Editing a nanobody against a peptidase A2 domain protein

The target was a peptidase A2 domain-containing protein from an Acidobacteriota bacterium.

Target sequence: MAEQLTFDVKHIYPDDVDGITLEVILISGTTSTRTKAKLDCGADHCIFSREVGLKLGIDIESGLPKRMSSLTGTLDTFGHEITIQVAGIALHSVVYFAKHAGLPRNLLGRHGCIRQMFVGLVDYDNTLYLSPYSR

Starting nanobody, numbered sequentially along the chain: QVQLVETGGGLVQPGGSLRLSCTASGFTRIINLWTWYRQAPGKQRELVAVILVFSGYTNYTDSVRGRFTISRDNTKNMVYLQMNSLKPEDTAVYYCNVQLSDSWGQGTQVTVSS

Here is the predicted structure of the unmutated complex.
């Protein structure tokens, strides 16, 4: 007996070494910025570079502090209320910005992004299916 | 229109506890992001706590971490802020918000004094 999900969005991503990447628009109040982020179901949080936070006009250190662990060490971040637009889907979330410059890539993680959506992945076809989560 | 109602404030001695409630109405979608803010007289509104209901994720500003707990009511559009070990510095009007809305309730006053 087959299980079925219905999706609003089909997104084809490049077949390259950067992984499963998406264009995102981050919105803080009246300021927005466009960037790219890797969809990463192994990341607990959405993490963006300090530079992205500065473009949004955010006082980065005034956010909710969070020290994050990774395979390469620890990362100090600050959480802010952000609207993420990805694939035409608006997600109201907490997004963490790195304290220090030089974050190598932005991540769309479980809390704040993936847990707000139904996600289908057919990686052989470089295809990602998305819908807002609805119960 | 979004309507937010905060309740549960009051006067309490240092070391005491209060439980604030926030109800939201006027939404047509399930509410994921809930926040608590506070504003002391003459100061800017500051973020205190967040919850992402779909994941159960919570976080807090450092001055309240370990003393305050944000939680949800599974059956209602409601969240709580359990405030323990209250200090005079916690005296403020407390506001909730949902989904980064521009709508604000009247807030609920918390006063901590001996």
């Amino acid at each position: 007996m087959a299980e079925q999900l219905t999706f609003d969005v089909k997104h084809i991503y490049p077949d390259d070494v950067d992984g499963i990447t998406l264009e995102v628009i981050l919105i803080s109040g009246t300021t927005s910025t466009r960037t790219k982020a890797k969809l990463d179901c192994g990341a607990d949080h959405c993490i963006f570079s300090r530079e992205v936070g500065l473009k949004l006009g955010i006082d980065i250190e005034s956010g909710l502090p969070k020290r994050m662990s990774s395979l390469t060490g620890t990362l100090d971040t600050f959480g802010h209320e952000i609207t993420i637009q990805v694939a035409g889907i608006a997600l109201h979330s907490v997004v963490y910005f790195a304290k220090h410059a030089g974050l190598p890539r932005n991540l769309l993680g479980r809390h704040g992004c993936i847990r707000q959506m139904f996600v289908g992945l057919v990686d052989y076809d470089n295809t990602l299916y998305l819908s807002p989560y609805s119960r | 229109q979004v309507q937010l109602v905060e309740t549960g404030g009051g006067l309490v001695q240092p070391g005491g506890s209060l439980r604030l409630s926030c109800t939201a109405s006027g939404f047509t979608r399930i509410i994921n992001l809930w926040t608590w803010y506070r504003q002391a007289p003459g100061k800017q509104r500051e973020l205190v706590a967040v919850i992402l209901v779909f994941s159960g994720y919570t976080n807090y500003t450092d001055s309240v971490r370990g003393r305050f707990t944000i939680s949800r009511d599974n059956t209602k559009n409601m969240v709580y802020l359990q405030m323990n070990s209250l200090k005079p510095e916690d005296t403020a009007v407390y506001y909730c918000n949902v989904q980064l809305s521009d709508s604000w309730g009247q807030g609920t006053q918390v006063t901590v004094s001996s």

All structures here were computed, and every binding outcome is a prediction drawn from them, not a measurement.

The first step made L33→Q/L52→D in the binder. L33, in CDR1, had rested against target H92 and S93, and L52, in CDR2, against target H111. The sequence containing these edits was predicted to bind more tightly and became the running best. Q33 kept the S93 contact and hydrogen-bonded to the backbone of target V94, while D52 stayed against H111. Elsewhere, binder R29 gained a hydrogen bond to the target A90 backbone and binder I30 reached target Y133, while binder F54 and S55 lost contacts. The new hydrogen bonds may have helped, as may an acid near target H111 and R115, but neither edit was tested alone.

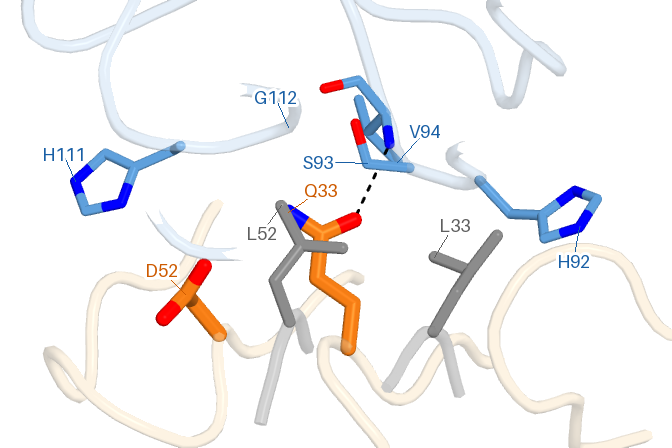
L33→Q/L52→D beside target H92, S93, V94 and H111, with old side chains gray, new ones orange and target residues blue. Dashes in these pictures mark polar contacts in a single prediction; the description keeps to bonds found in a majority of the models.

The second step made D52→N/Y57→N in CDR2. D52 had touched target H111, while Y57 had lain against target H45 and K66 and hydrogen-bonded to target Y96. In this mutant, predicted binding was greatly diminished, and the edits were dropped. The binder could not be placed reliably. Losing the charge, the long aromatic side chain or both could have been responsible.

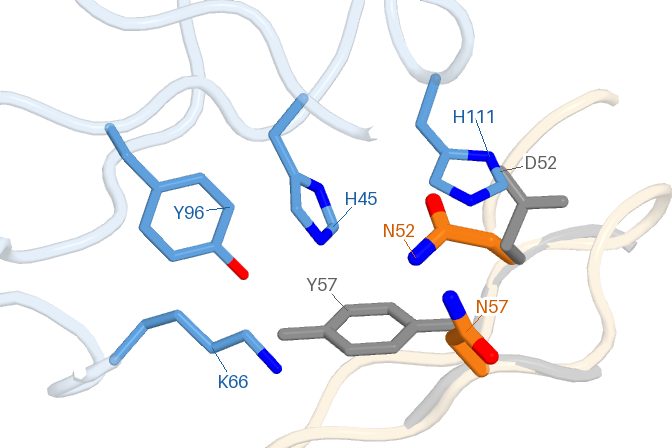
D52→N/Y57→N laid onto the earlier pose, with target H45, K66, Y96 and H111.

The third step made T35→M in CDR1, where threonine had touched and hydrogen-bonded to target E81. The model said that this weakened the interface severely, so T35 stayed. No dependable pose emerged. Methionine is longer and has no hydroxyl, which suggests that the space beside E81 suited a small polar side chain.

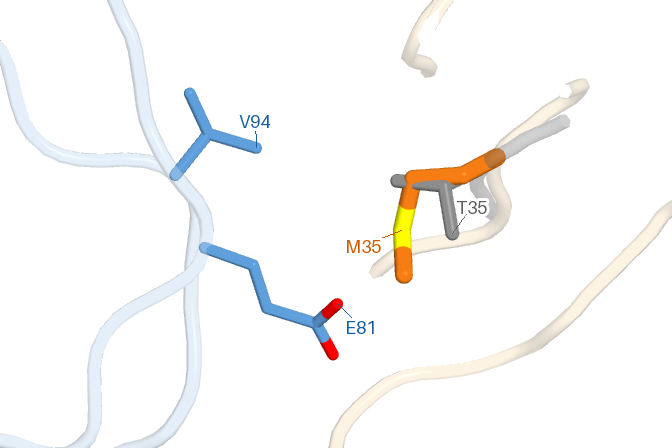
T35→M with target E81 and V94.

The fourth step made R29→S/L100→N. R29, in CDR1, had bonded to the target A90 backbone. L100, in CDR3, had leaned on target E81 and I82, with a backbone hydrogen bond to E81. The pair was expected to weaken the complex greatly and was discarded. The binding geometry was left uncertain, though a polar amide would plausibly be a poor substitute for leucine against I82.

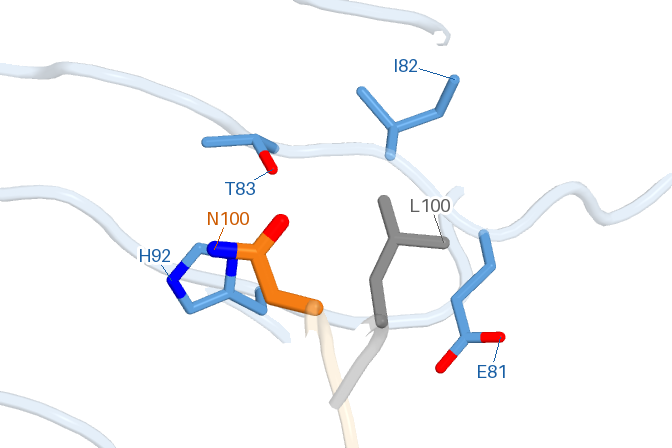
L100→N laid onto the earlier pose, with target E81, I82, T83 and H92.

The fifth step made N59→L/L100→I. N59, in CDR2, had touched target L64 and hydrogen-bonded to target Y96 and the P65 backbone, while L100 had sat on target E81 and I82. Under these edits the modelled interface became weaker, and the running best stood. The binder adopted another pose, with L59 grazing target I12 and Y13 and I100 grazing target D8. Leucine cannot make asparagine's side-chain hydrogen bonds, which may have contributed to the move.

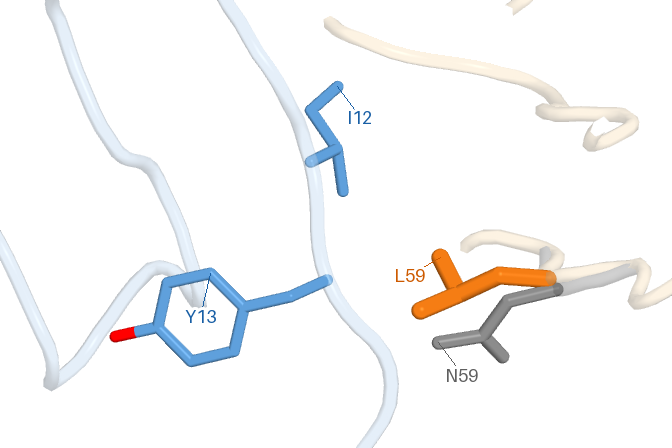
N59→L near target I12 and Y13, with the old binder laid onto the new pose.

The sixth step made Q33→L/Q99→N. Q33 had contacted target S93 and the V94 backbone, and Q99, in CDR3, had touched target H92. This sequence was predicted to bind far more loosely and was set aside. Although no clear pose was found, leucine could not have kept the side-chain bond to V94, and the shorter N99 may have fallen short of H92.

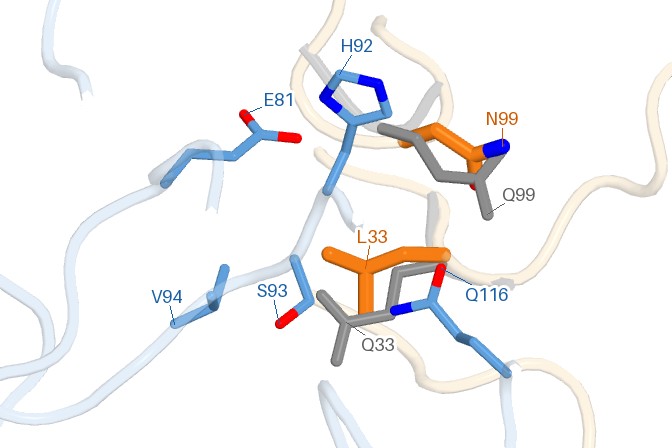
Q33→L/Q99→N laid onto the earlier pose, with target E81, H92, S93, V94 and Q116.

The seventh step made V53→N/T58→E, at CDR2 positions that had no lasting contact with the target. The mutant showed enhanced predicted binding, and both edits were carried forward. Neither new residue engaged the target steadily, and binder R29 lost its bond to target A90, so the contacts did not explain the gain.

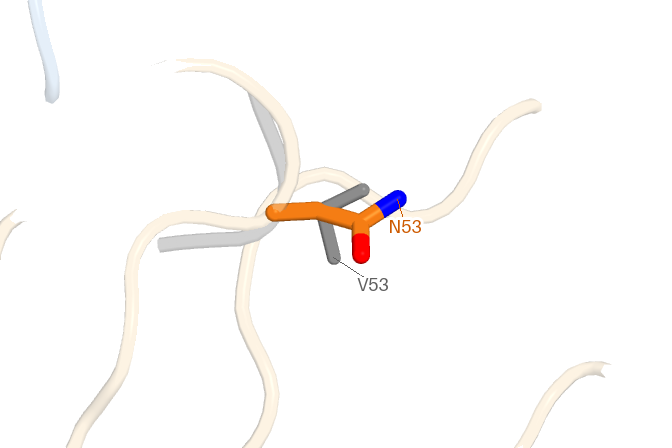
V53→N, with no target residue near enough to draw.

The eighth step made I31→V/S101→N, in CDR1 and CDR3. Neither old residue had touched the target consistently. According to the model, the pair weakened the interface sharply, and it was not kept. There was no trustworthy pose to inspect. An indirect effect on loop shape was possible, but the contacts offered no explanation.

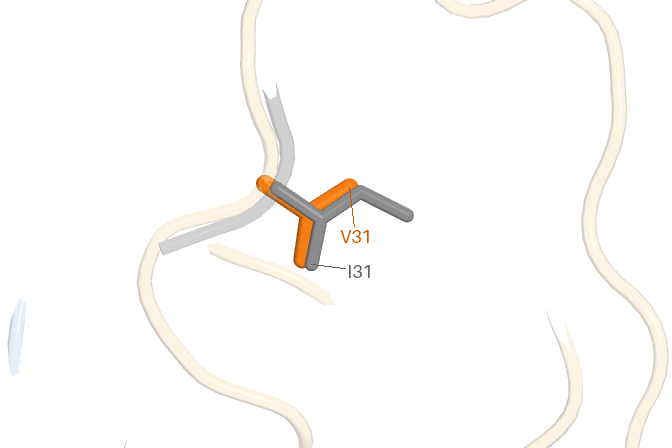
I31→V laid onto the earlier pose, with no target residue near enough to draw.

The ninth step made F54→G/S101→N. F54, in CDR2, had only brushed target R115, and S101 had no steady partner. These edits were expected to strengthen the complex and joined the running best. G54 still brushed R115, and N101 made no lasting contact. Glycine may have eased the loop's turn while removing a little-used ring. Because N101 was tolerated here, I31→V became the likelier cause of the previous loss.

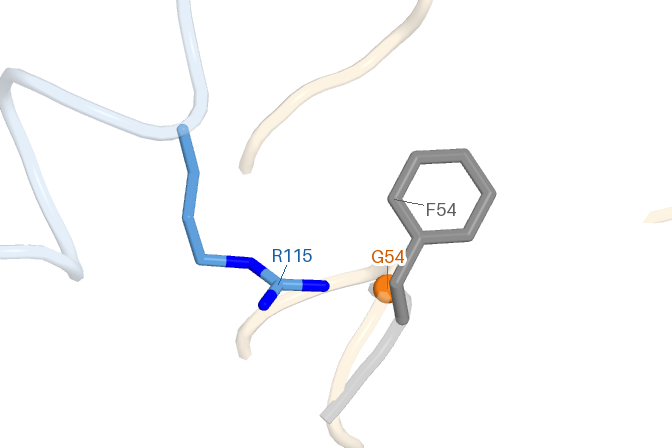
F54→G beside target R115.

The tenth step made Q99→D, replacing a residue that had rested on target H92. Under this edit the predicted interface became neither clearly stronger nor weaker, and Q99 was retained. D99 scarcely reached H92, and binder D62 lost contact with target P65. Both contacts therefore seemed to contribute little.

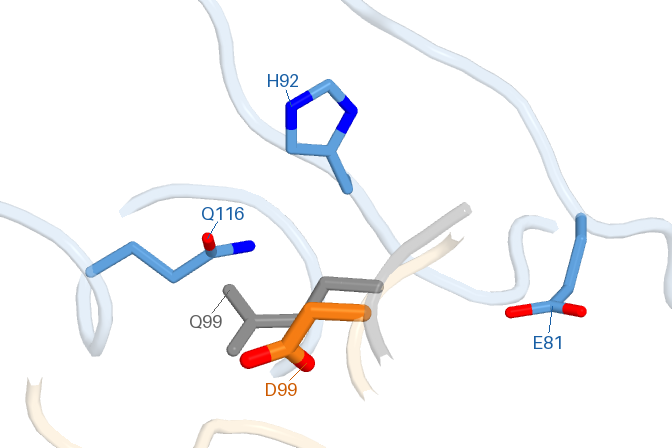
Q99→D with target E81, H92 and Q116.

The eleventh step made I30→F/N59→I. I30, in CDR1, had lain against target Y133 and R135, and N59 had held its contacts with target L64, P65 and Y96. The resulting sequence was computed to bind much more loosely and was rejected. The pose changed, putting F30 on target G88 and I59 on target I12, Y13 and P14. Both hydrophobic replacements of N59 thus accompanied a displaced binder, suggesting that its hydrogen bonds helped set the orientation, although each came with another edit.

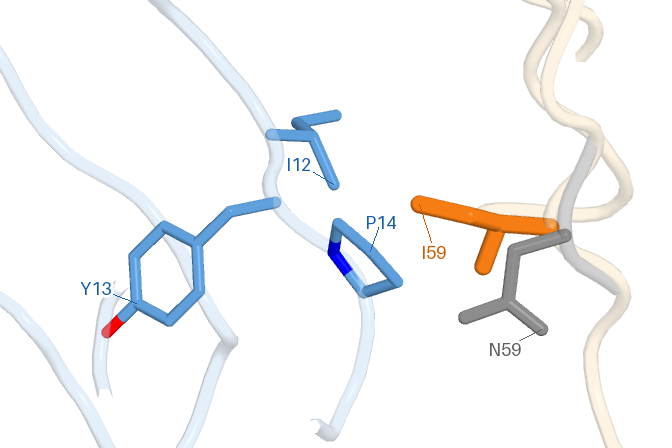
N59→I near target I12, Y13 and P14, with the old binder laid onto the new pose.

The twelfth step made Q33→K/V50→L. Q33 had engaged target S93 and the V94 backbone, and V50, in CDR2, had nestled against target L64 and V94. The mutant's predicted binding was heavily diminished, leaving the running best unchanged. The model settled on no convincing arrangement. Lysine may have been costly to bury against the target strand, or leucine too large for valine's space.

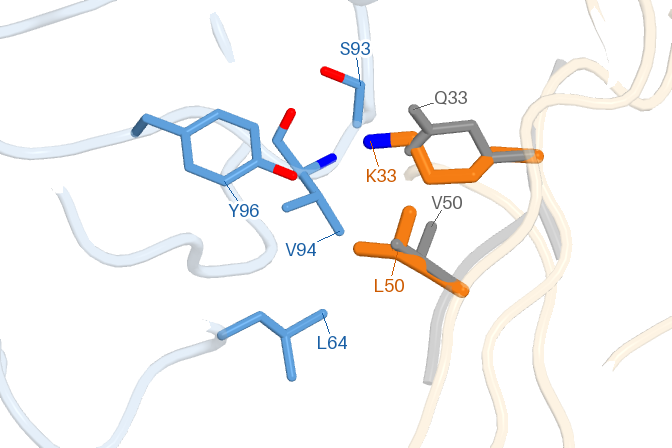
Q33→K/V50→L laid onto the earlier pose, with target L64, S93, V94 and Y96.

The thirteenth step made V50→T/Y57→F. V50 had touched target L64 and V94, while Y57 had touched target H45 and K66 and bonded to Y96. The model indicated a much weaker interface, and both edits were dropped. T50 and F57 kept the same packing partners, but the bond to Y96 disappeared, as did one from binder N32 to the target H92 backbone. Similar shape was apparently insufficient: one edit put a hydroxyl on a hydrophobic patch, and the other removed a hydroxyl that had a partner.

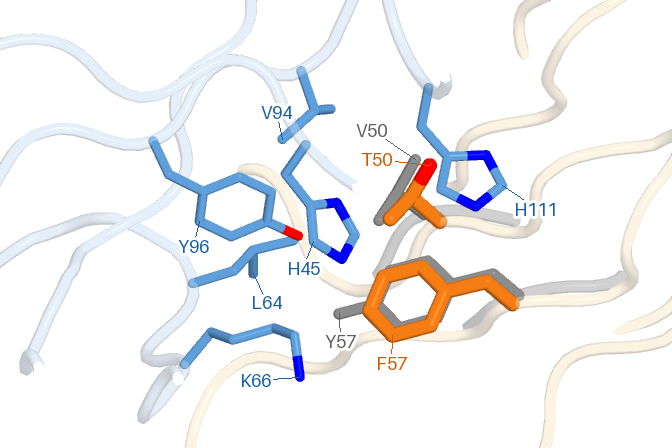
V50→T/Y57→F with target H45, L64, K66, V94 and Y96.

The fourteenth step made R29→N/D52→L. By then R29 had no steady target contact, and D52 only skimmed target H111 and R115. The pair was expected to weaken the complex substantially and was not adopted. N29 found no partner, L52 rested on H111, and binder Q33 and Y37 gained contacts with target E81. Added contacts thus did not guarantee improvement. Both variants lacking D52 fared badly, consistent with a useful attraction to target R115, though neither isolated it.

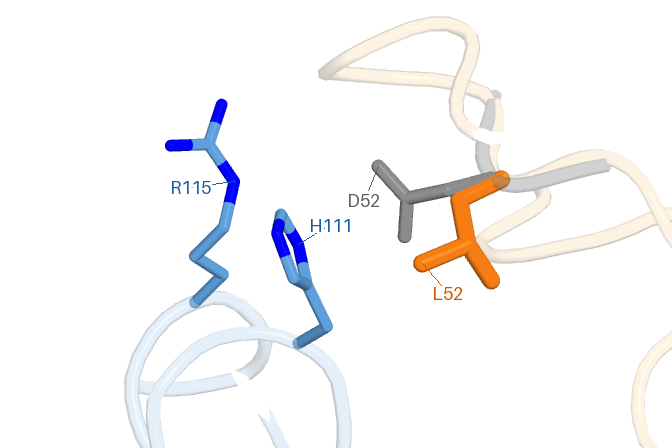
D52→L beside target H111 and R115.

The fifteenth step made Q33→Y, where glutamine had touched target S93 and bonded to the V94 backbone. Under this edit the modelled interface became stronger, and it was kept. Y33 hydrogen-bonded to target E81 and spread across E81, H92, S93 and V94, while binder N32 and Q99 lost their contacts with H92. The broad ring and its hydroxyl probably outweighed those losses and the missing V94 bond, combining packing like leucine's with hydrogen bonding like glutamine's.

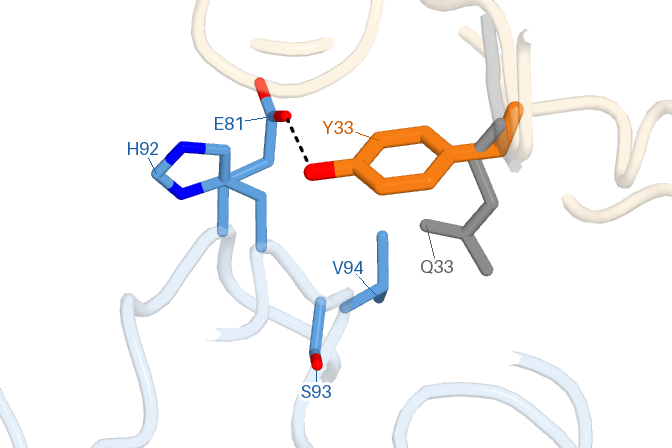
Q33→Y with target E81, H92, S93 and V94.

That design was the best overall, with a confidently modelled interface and far better predicted binding than the start. It carried L33→Y/L52→D/V53→N/F54→G/T58→E/S101→N.

Final sequence: QVQLVETGGGLVQPGGSLRLSCTASGFTRIINYWTWYRQAPGKQRELVAVIDNGSGYENYTDSVRGRFTISRDNTKNMVYLQMNSLKPEDTAVYYCNVQLNDSWGQGTQVTVSS

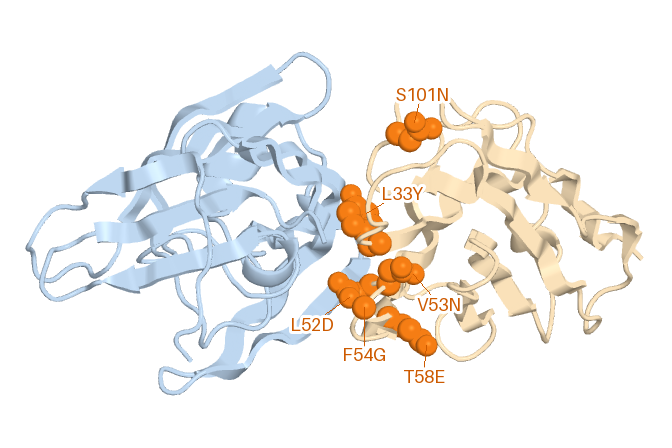
The final complex, with the target pale blue, the binder pale orange and side chains that differ from the start as orange spheres.

The predictions favored a binder that covered the target's exposed strands and supplied partners for their polar groups. Around target E81, that meant tyrosine at binder position 33 and the small threonine at 35, each supported by a single-edit comparison, with framework Y37 adding a hydrogen bond. Paired edits gave less direct support for Y57 and N59 bonding to target Y96, a compact hydrophobic V50 on target L64, L100 against target I82, and an acid at 52 near target H111 and R115.

Binder positions 53, 54, 58, 99 and 101 accepted change. The predictions disfavored methionine at 35 and variants that made 59 hydrophobic, removed the charge at 52 or the hydroxyl at 57, enlarged 50, or made 50 or 100 polar. Even I31, which had no steady target contact, appeared best left alone.